# Editing a minibinder against a Paenibacillus MarR family regulator

Target, a MarR family winged helix-turn-helix transcriptional regulator from Paenibacillus: MKLSLTFNPQQLIQRYMSAQSTVMKQLFQQLDQSTPNMMTPEQFQTICIIYDHGTCTPTCLADTLMVGKSSVTAIVSRLAGRGLVERTRDDSDRRQVYLSLTETGQETYQQMSAKVQAIVSSYLTYFQEEEIESFISKFERLAKLMVEGSDTR

Starting minibinder, 94 residues: DDDDDSDELTAREAAAVLQFMLFMDFQFLAAAASGDPSSALSAFSKFMRFTTLIEKALRDPSRRRKLIRVIRRYFRNGDFDFERLLRDLRRIVR

The site was mostly helical and largely hydrophobic. Binder helix 1 ran along target Pro9 to Leu27 and reached Phe139, while helix 2 met target Met24, Phe44 and the stretch from Tyr109 to Gln117. All structures and binding outcomes here were computed, and none was tested experimentally. Each design was made from, and compared with, the best so far, called the reference. Edits always name binder positions.

## Design 1: L41Y and F80V

Binder Leu41 nestled among target Phe44, Cys48, Tyr109, Met112 and Ser113, while loop residue Phe80 had no steady target contact. Predicted binding was far weaker. The complex could not be modelled reliably; tyrosine may have been too bulky, or losing Phe80 may have disturbed the binder's fold.

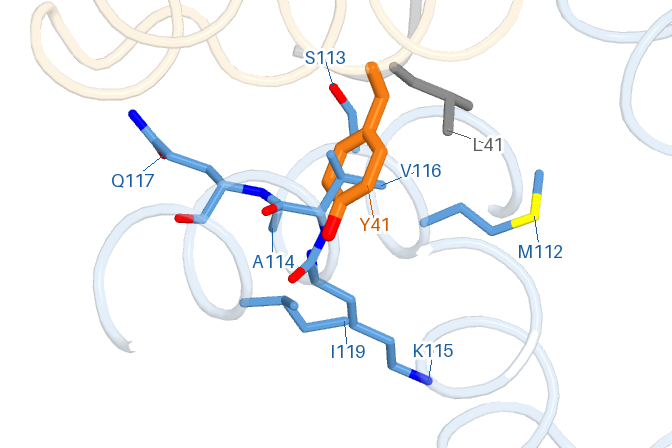
L41Y laid onto the earlier pose near target Met112, Ser113 and Val116, with the old side chain gray, the new one orange and target residues blue. These views use one predicted model apiece and draw its polar contacts as dashes; the text follows the consensus of the predictions, so the two can differ.

## Design 2: F44W

Binder Phe44, in helix 2, lay against target Met24, Leu27, Phe28, Phe44 and Val116. Tryptophan ranked lower. No dependable binding geometry emerged, suggesting that its larger ring overfilled this hydrophobic patch.

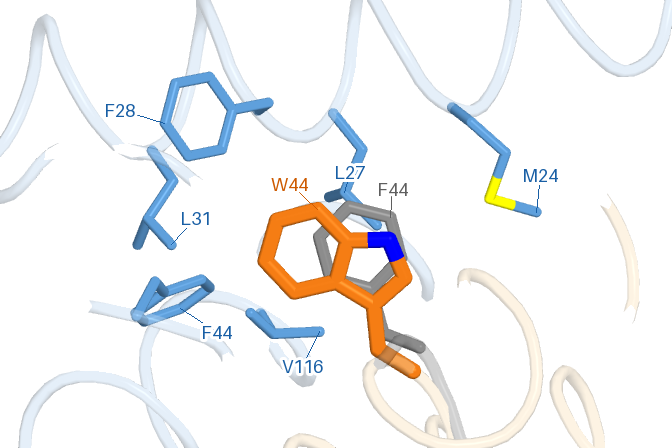
F44W beside target Met24, Leu27, Phe28 and Phe44.

## Design 3: D25T

In helix 1, binder Asp25 hydrogen-bonded to target Tyr16 and Gln20. The edit came out ahead in the prediction and entered the reference. Thr25 kept the Tyr16 bond but not the one to Gln20. Its hydroxyl probably supplied the bond without the cost of burying a charge.

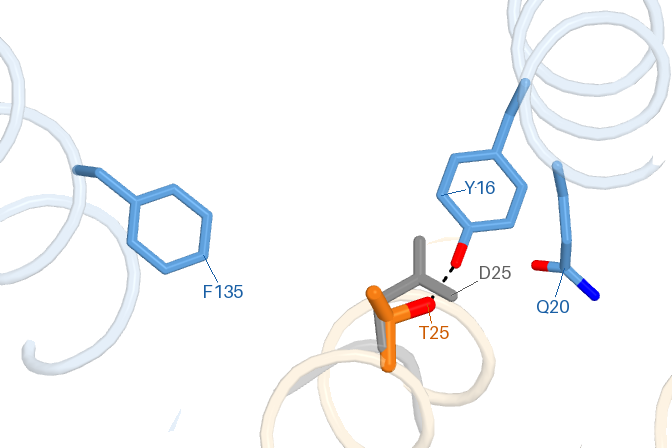
D25T with target Tyr16, Gln20 and Phe135.

## Design 4: F44M and E55R

Binder Phe44 still occupied its hydrophobic patch, and Glu55, further along helix 2, touched target Met17. The pair was superior by the score, and both edits were kept. Met44 retained the ring's partners and also reached target Phe44, while Arg55 stayed against Met17. Flexible methionine may have fitted better than a rigid ring, though neither edit was tried alone.

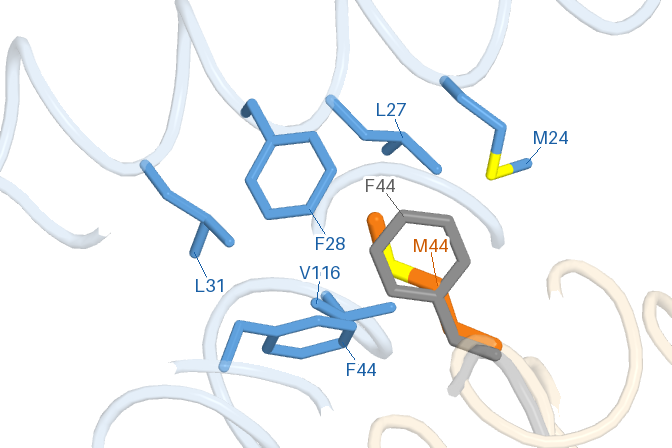
F44M among target Met24, Leu27, Phe28, Phe44 and Val116.

## Design 5: L41F and E83R

Binder Leu41 sat in the pocket by target Tyr109, and Glu83, in helix 4, lay near the like-charged target Asp52. This design ranked far lower. Phe41 added a contact with target Leu31, and Arg83 only grazed Asp52 and His53. As in design 1, an aromatic at 41 may have crowded the pocket, although both designs carried a second edit.

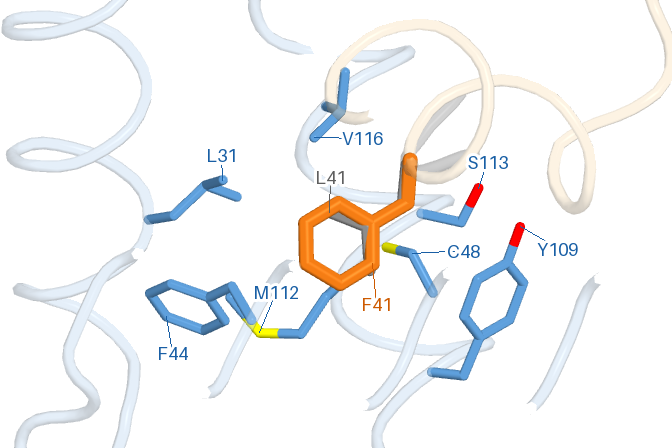
L41F among target Leu31, Phe44, Tyr109 and Met112.

## Design 6: F23V and S34E

Binder Phe23 in helix 1 touched target Phe139, and loop residue Ser34 made a backbone hydrogen bond with target Gln117. Predicted binding was essentially unchanged, so the reference stood. Val23 still reached Phe139, and binder Gly35 took over the Gln117 bond, which may explain the tolerance.

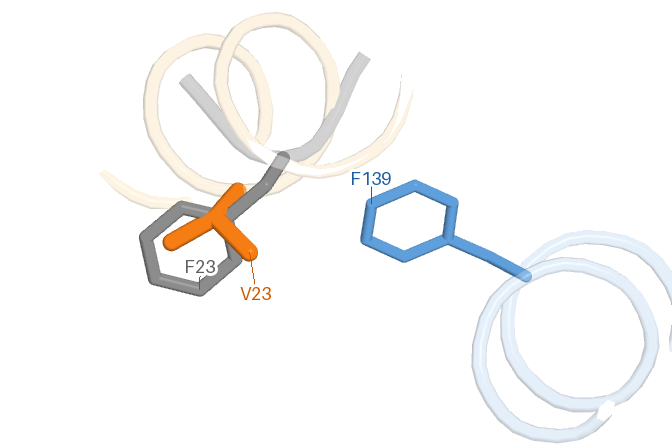
F23V beside target Phe139.

## Design 7: L9M and E83D

Binder Leu9, in a loop, brushed target Gln10, while Glu83 remained near target Asp52. The design ranked level with the reference and was not kept. Met9 reached target Ile13, and the shorter Asp83 had no steady target contact. Easing the apparent repulsion brought no evident benefit.

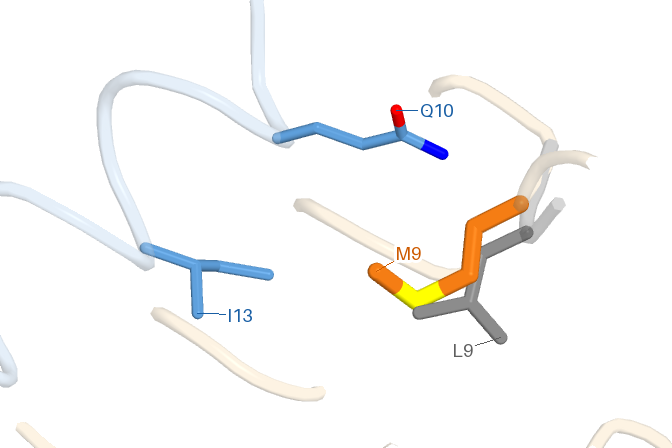
L9M near target Gln10 and Ile13.

## Design 8: L41A and K56R

Binder Leu41 filled its pocket, and Lys56 in helix 2 lightly touched target Met66. Predicted binding was stronger, and both edits were carried forward. Ala41 gave up target Cys48 and Met112 but kept Phe44, Tyr109 and the backbone bond with Ser113. Arg56 remained marginal. A smaller side chain may have let helix 2 settle better, consistent with new contacts from binder Met48 to target Gln45 and Ile54 to Met17, but the credit cannot be divided.

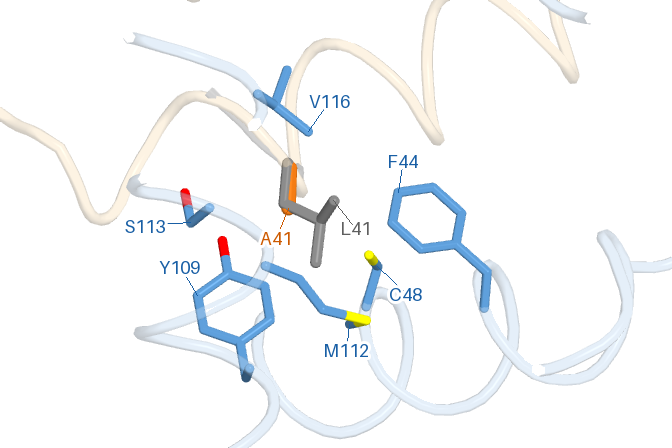
L41A among target Phe44, Cys48, Tyr109, Met112 and Ser113.

## Design 9: M21L and F47W

Binder Met21 in helix 1 touched target Ile13, Tyr16 and Met17, and Phe47 in helix 2 touched target Gln20 and Met24. Together the edits ranked higher and became part of the reference. Leu21 kept those neighbors but lost a backbone bond with Tyr16. Trp47 additionally reached target Val23 and hydrogen-bonded to Tyr16. Indole offers a broad surface and a donor that phenylalanine lacks, making it a plausible, though not isolated, source of the gain.

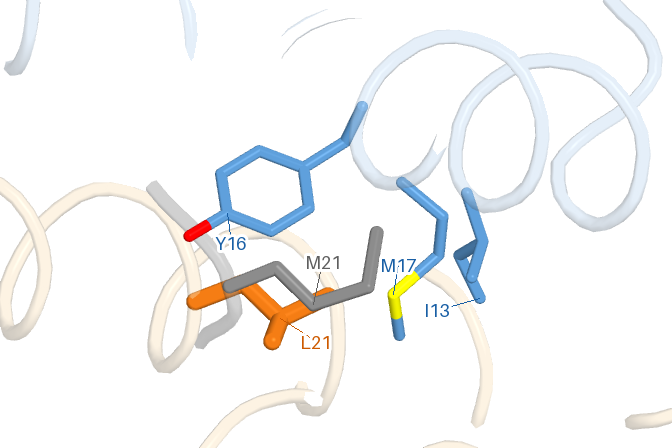
M21L beside target Ile13, Tyr16 and Met17.

## Design 10: R49L and T51Q

In helix 2, binder Arg49 touched target Ile49 and Thr64, while Thr51 lay against target Tyr16 and hydrogen-bonded to Gln20. The result was inferior by the score. Leu49 lost Ile49, and Gln51 left Tyr16 and moved its hydrogen bond to target Ser21. Either change in reach could have loosened the fit.

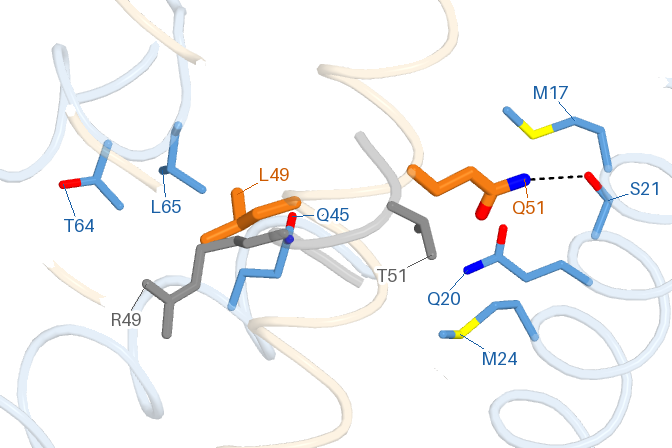
T51Q and R49L with target Gln20, Ser21, Gln45 and Thr64.

## Design 11: A41E

Binder Ala41 touched target Phe44, Tyr109 and Ser113. Glutamate came out behind in the prediction. It regained leucine's partners, reached target Val116 and added a hydrogen bond to the Ser113 backbone. Those contacts probably could not pay for burying a larger, charged group in a mostly nonpolar pocket.

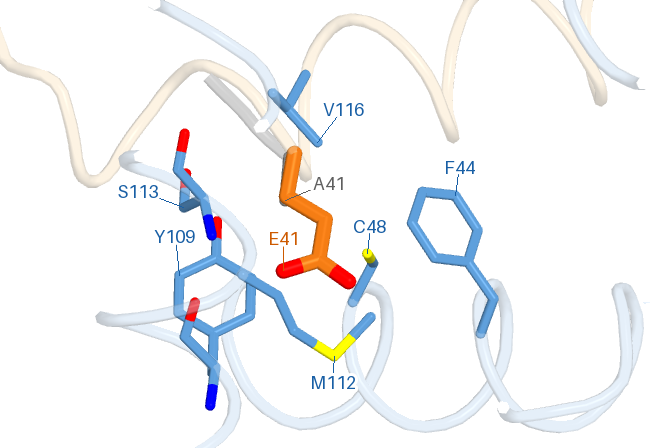
A41E among target Phe44, Tyr109, Met112, Ser113 and Val116.

## Design 12: A14Q and S62R

Binder Ala14 in helix 1 touched target Pro9, whereas Ser62 in helix 3 had no steady target partner. The ranking hardly moved, and the reference stayed. Gln14 still met Pro9 and Arg62 found no partner, so the extra length apparently went unused.

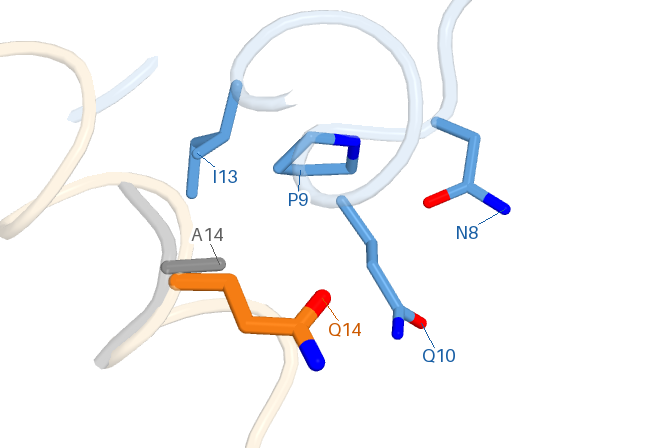
A14Q near target Pro9, Gln10 and Ile13.

## Design 13: A14Q and S38E

Binder Ala14 again started against target Pro9, and Ser38, early in helix 2, made backbone hydrogen bonds with target Tyr109 and Ser113. The prediction was a draw, and neither edit was kept. Both positions retained their contacts, and Glu38 added hydrogen bonds to target Tyr51 and Gln110. These may merely have replaced bonds to water.

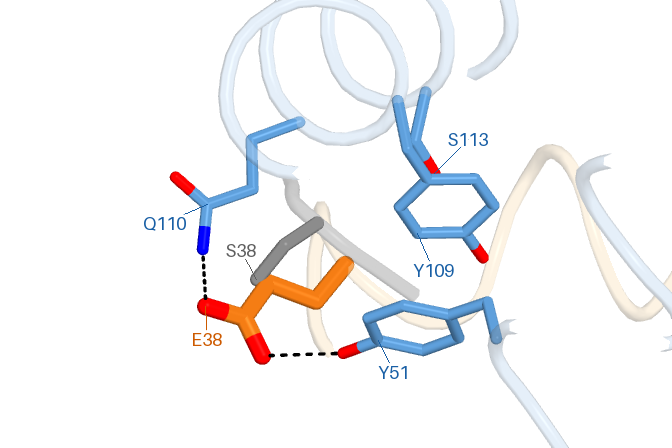
S38E with target Tyr51, Tyr109, Gln110 and Ser113.

## Design 14: P37E and L58S

In helix 2, binder Pro37 touched target Ala114 and Gln117 and made a backbone bond with Ser113, while Leu58 grazed target Ile13. Predicted binding weakened. Glu37 preserved proline's contacts and Ser58 had no steady ones, which explains little. Losing proline's rigidity or leucine's support of the fold might have mattered.

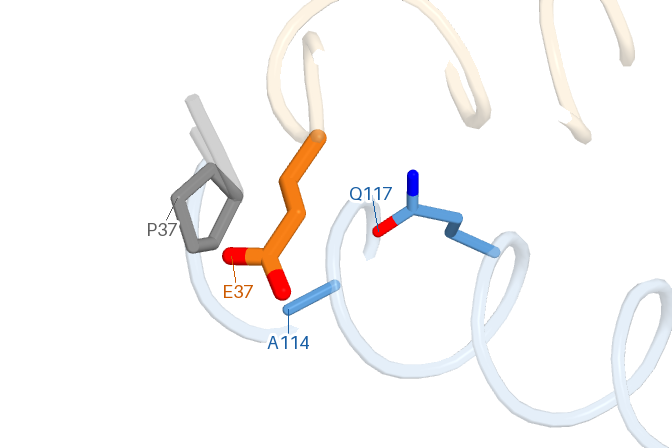
P37E beside target Ala114 and Gln117.

## Design 15: A11Q

Binder Ala11 in helix 1 only skimmed target Pro9. Glutamine was comparable by the score and was not adopted. It met Pro9 more fully, but this peripheral contact seemed to add little.

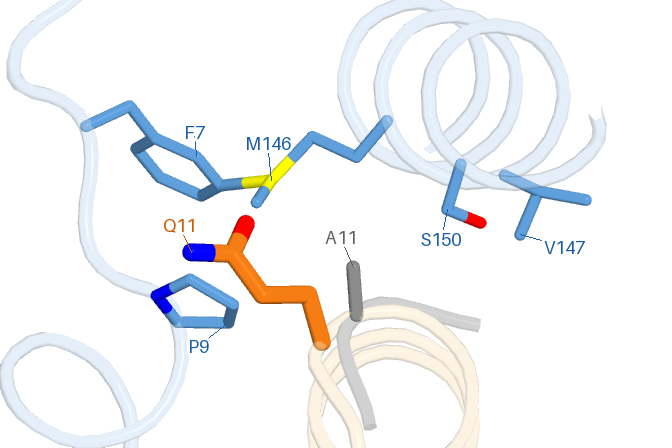
A11Q near target Phe7, Pro9 and Met146.

## Design 16: S38N and R55Q

Binder Ser38 had its backbone bonds with target Tyr109 and Ser113, and Arg55 leaned on target Met17. This design tied with the reference, which remained in place. Asn38 and Gln55 preserved those contacts, suggesting that neither the serine hydroxyl nor the arginine charge was essential.

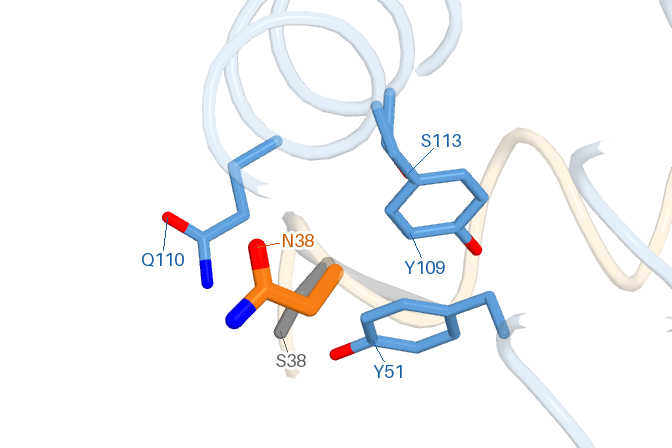
S38N with target Tyr51, Tyr109, Gln110 and Ser113.

## Design 17: T25V and A41G

Binder Thr25 hydrogen-bonded to target Tyr16, and Ala41 touched target Phe44, Tyr109 and Ser113. The pair ranked lower. Val25 touched Tyr16 without the hydrogen bond, and Gly41 kept only the backbone bond with Ser113. The missing hydroxyl, the emptied pocket or glycine's poor helix propensity could each have contributed.

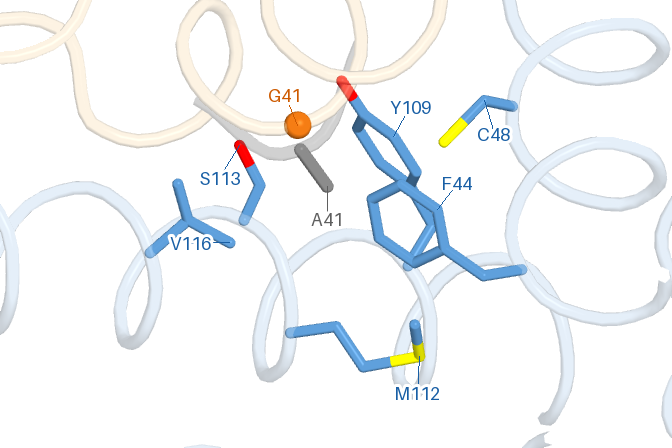
A41G among target Phe44, Tyr109 and Ser113.

## The best design

Design 9 was the best overall, carrying M21L, D25T, L41A, F44M, F47W, E55R and K56R. It ranked far higher than the start, and its interface was predicted with confidence.

Final sequence: DDDDDSDELTAREAAAVLQFLLFMTFQFLAAAASGDPSSAASAMSKWMRFTTLIRRALRDPSRRRKLIRVIRRYFRNGDFDFERLLRDLRRIVR

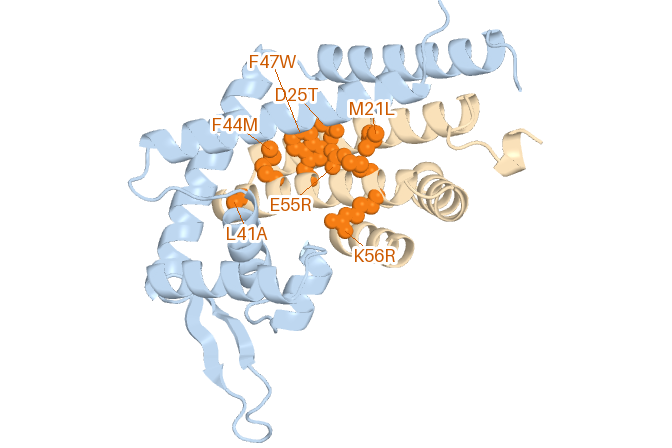
The whole final complex, with the target pale blue, the binder pale orange and side chains that differ from the start as orange spheres.

## What this target wants from a binder

The predictions favored a close fit along binder helices 1 and 2. Target Tyr16 was best served by neutral hydrogen-bonding partners, Thr25 and Trp47, with hydrophobic Leu21 alongside. Binder position 44 suited flexible methionine against target Met24, Leu27 and Val116, and position 41 suited alanine beside target Phe44 and Tyr109. Backbone bonds from the start of helix 2 to target Tyr109 and Ser113 persisted in the best design, while binder positions 11, 14, 23, 38 and 55 tolerated the alternatives tried.

The clearest things to avoid were tryptophan at 44 and glutamate at 41. With less certainty, because the edits came in pairs, the predictions also disfavored aromatics or glycine at 41, losing the hydroxyl at 25, and replacing Pro37, Arg49, Thr51 or Leu58. Extra contacts alone were a poor guide to predicted binding.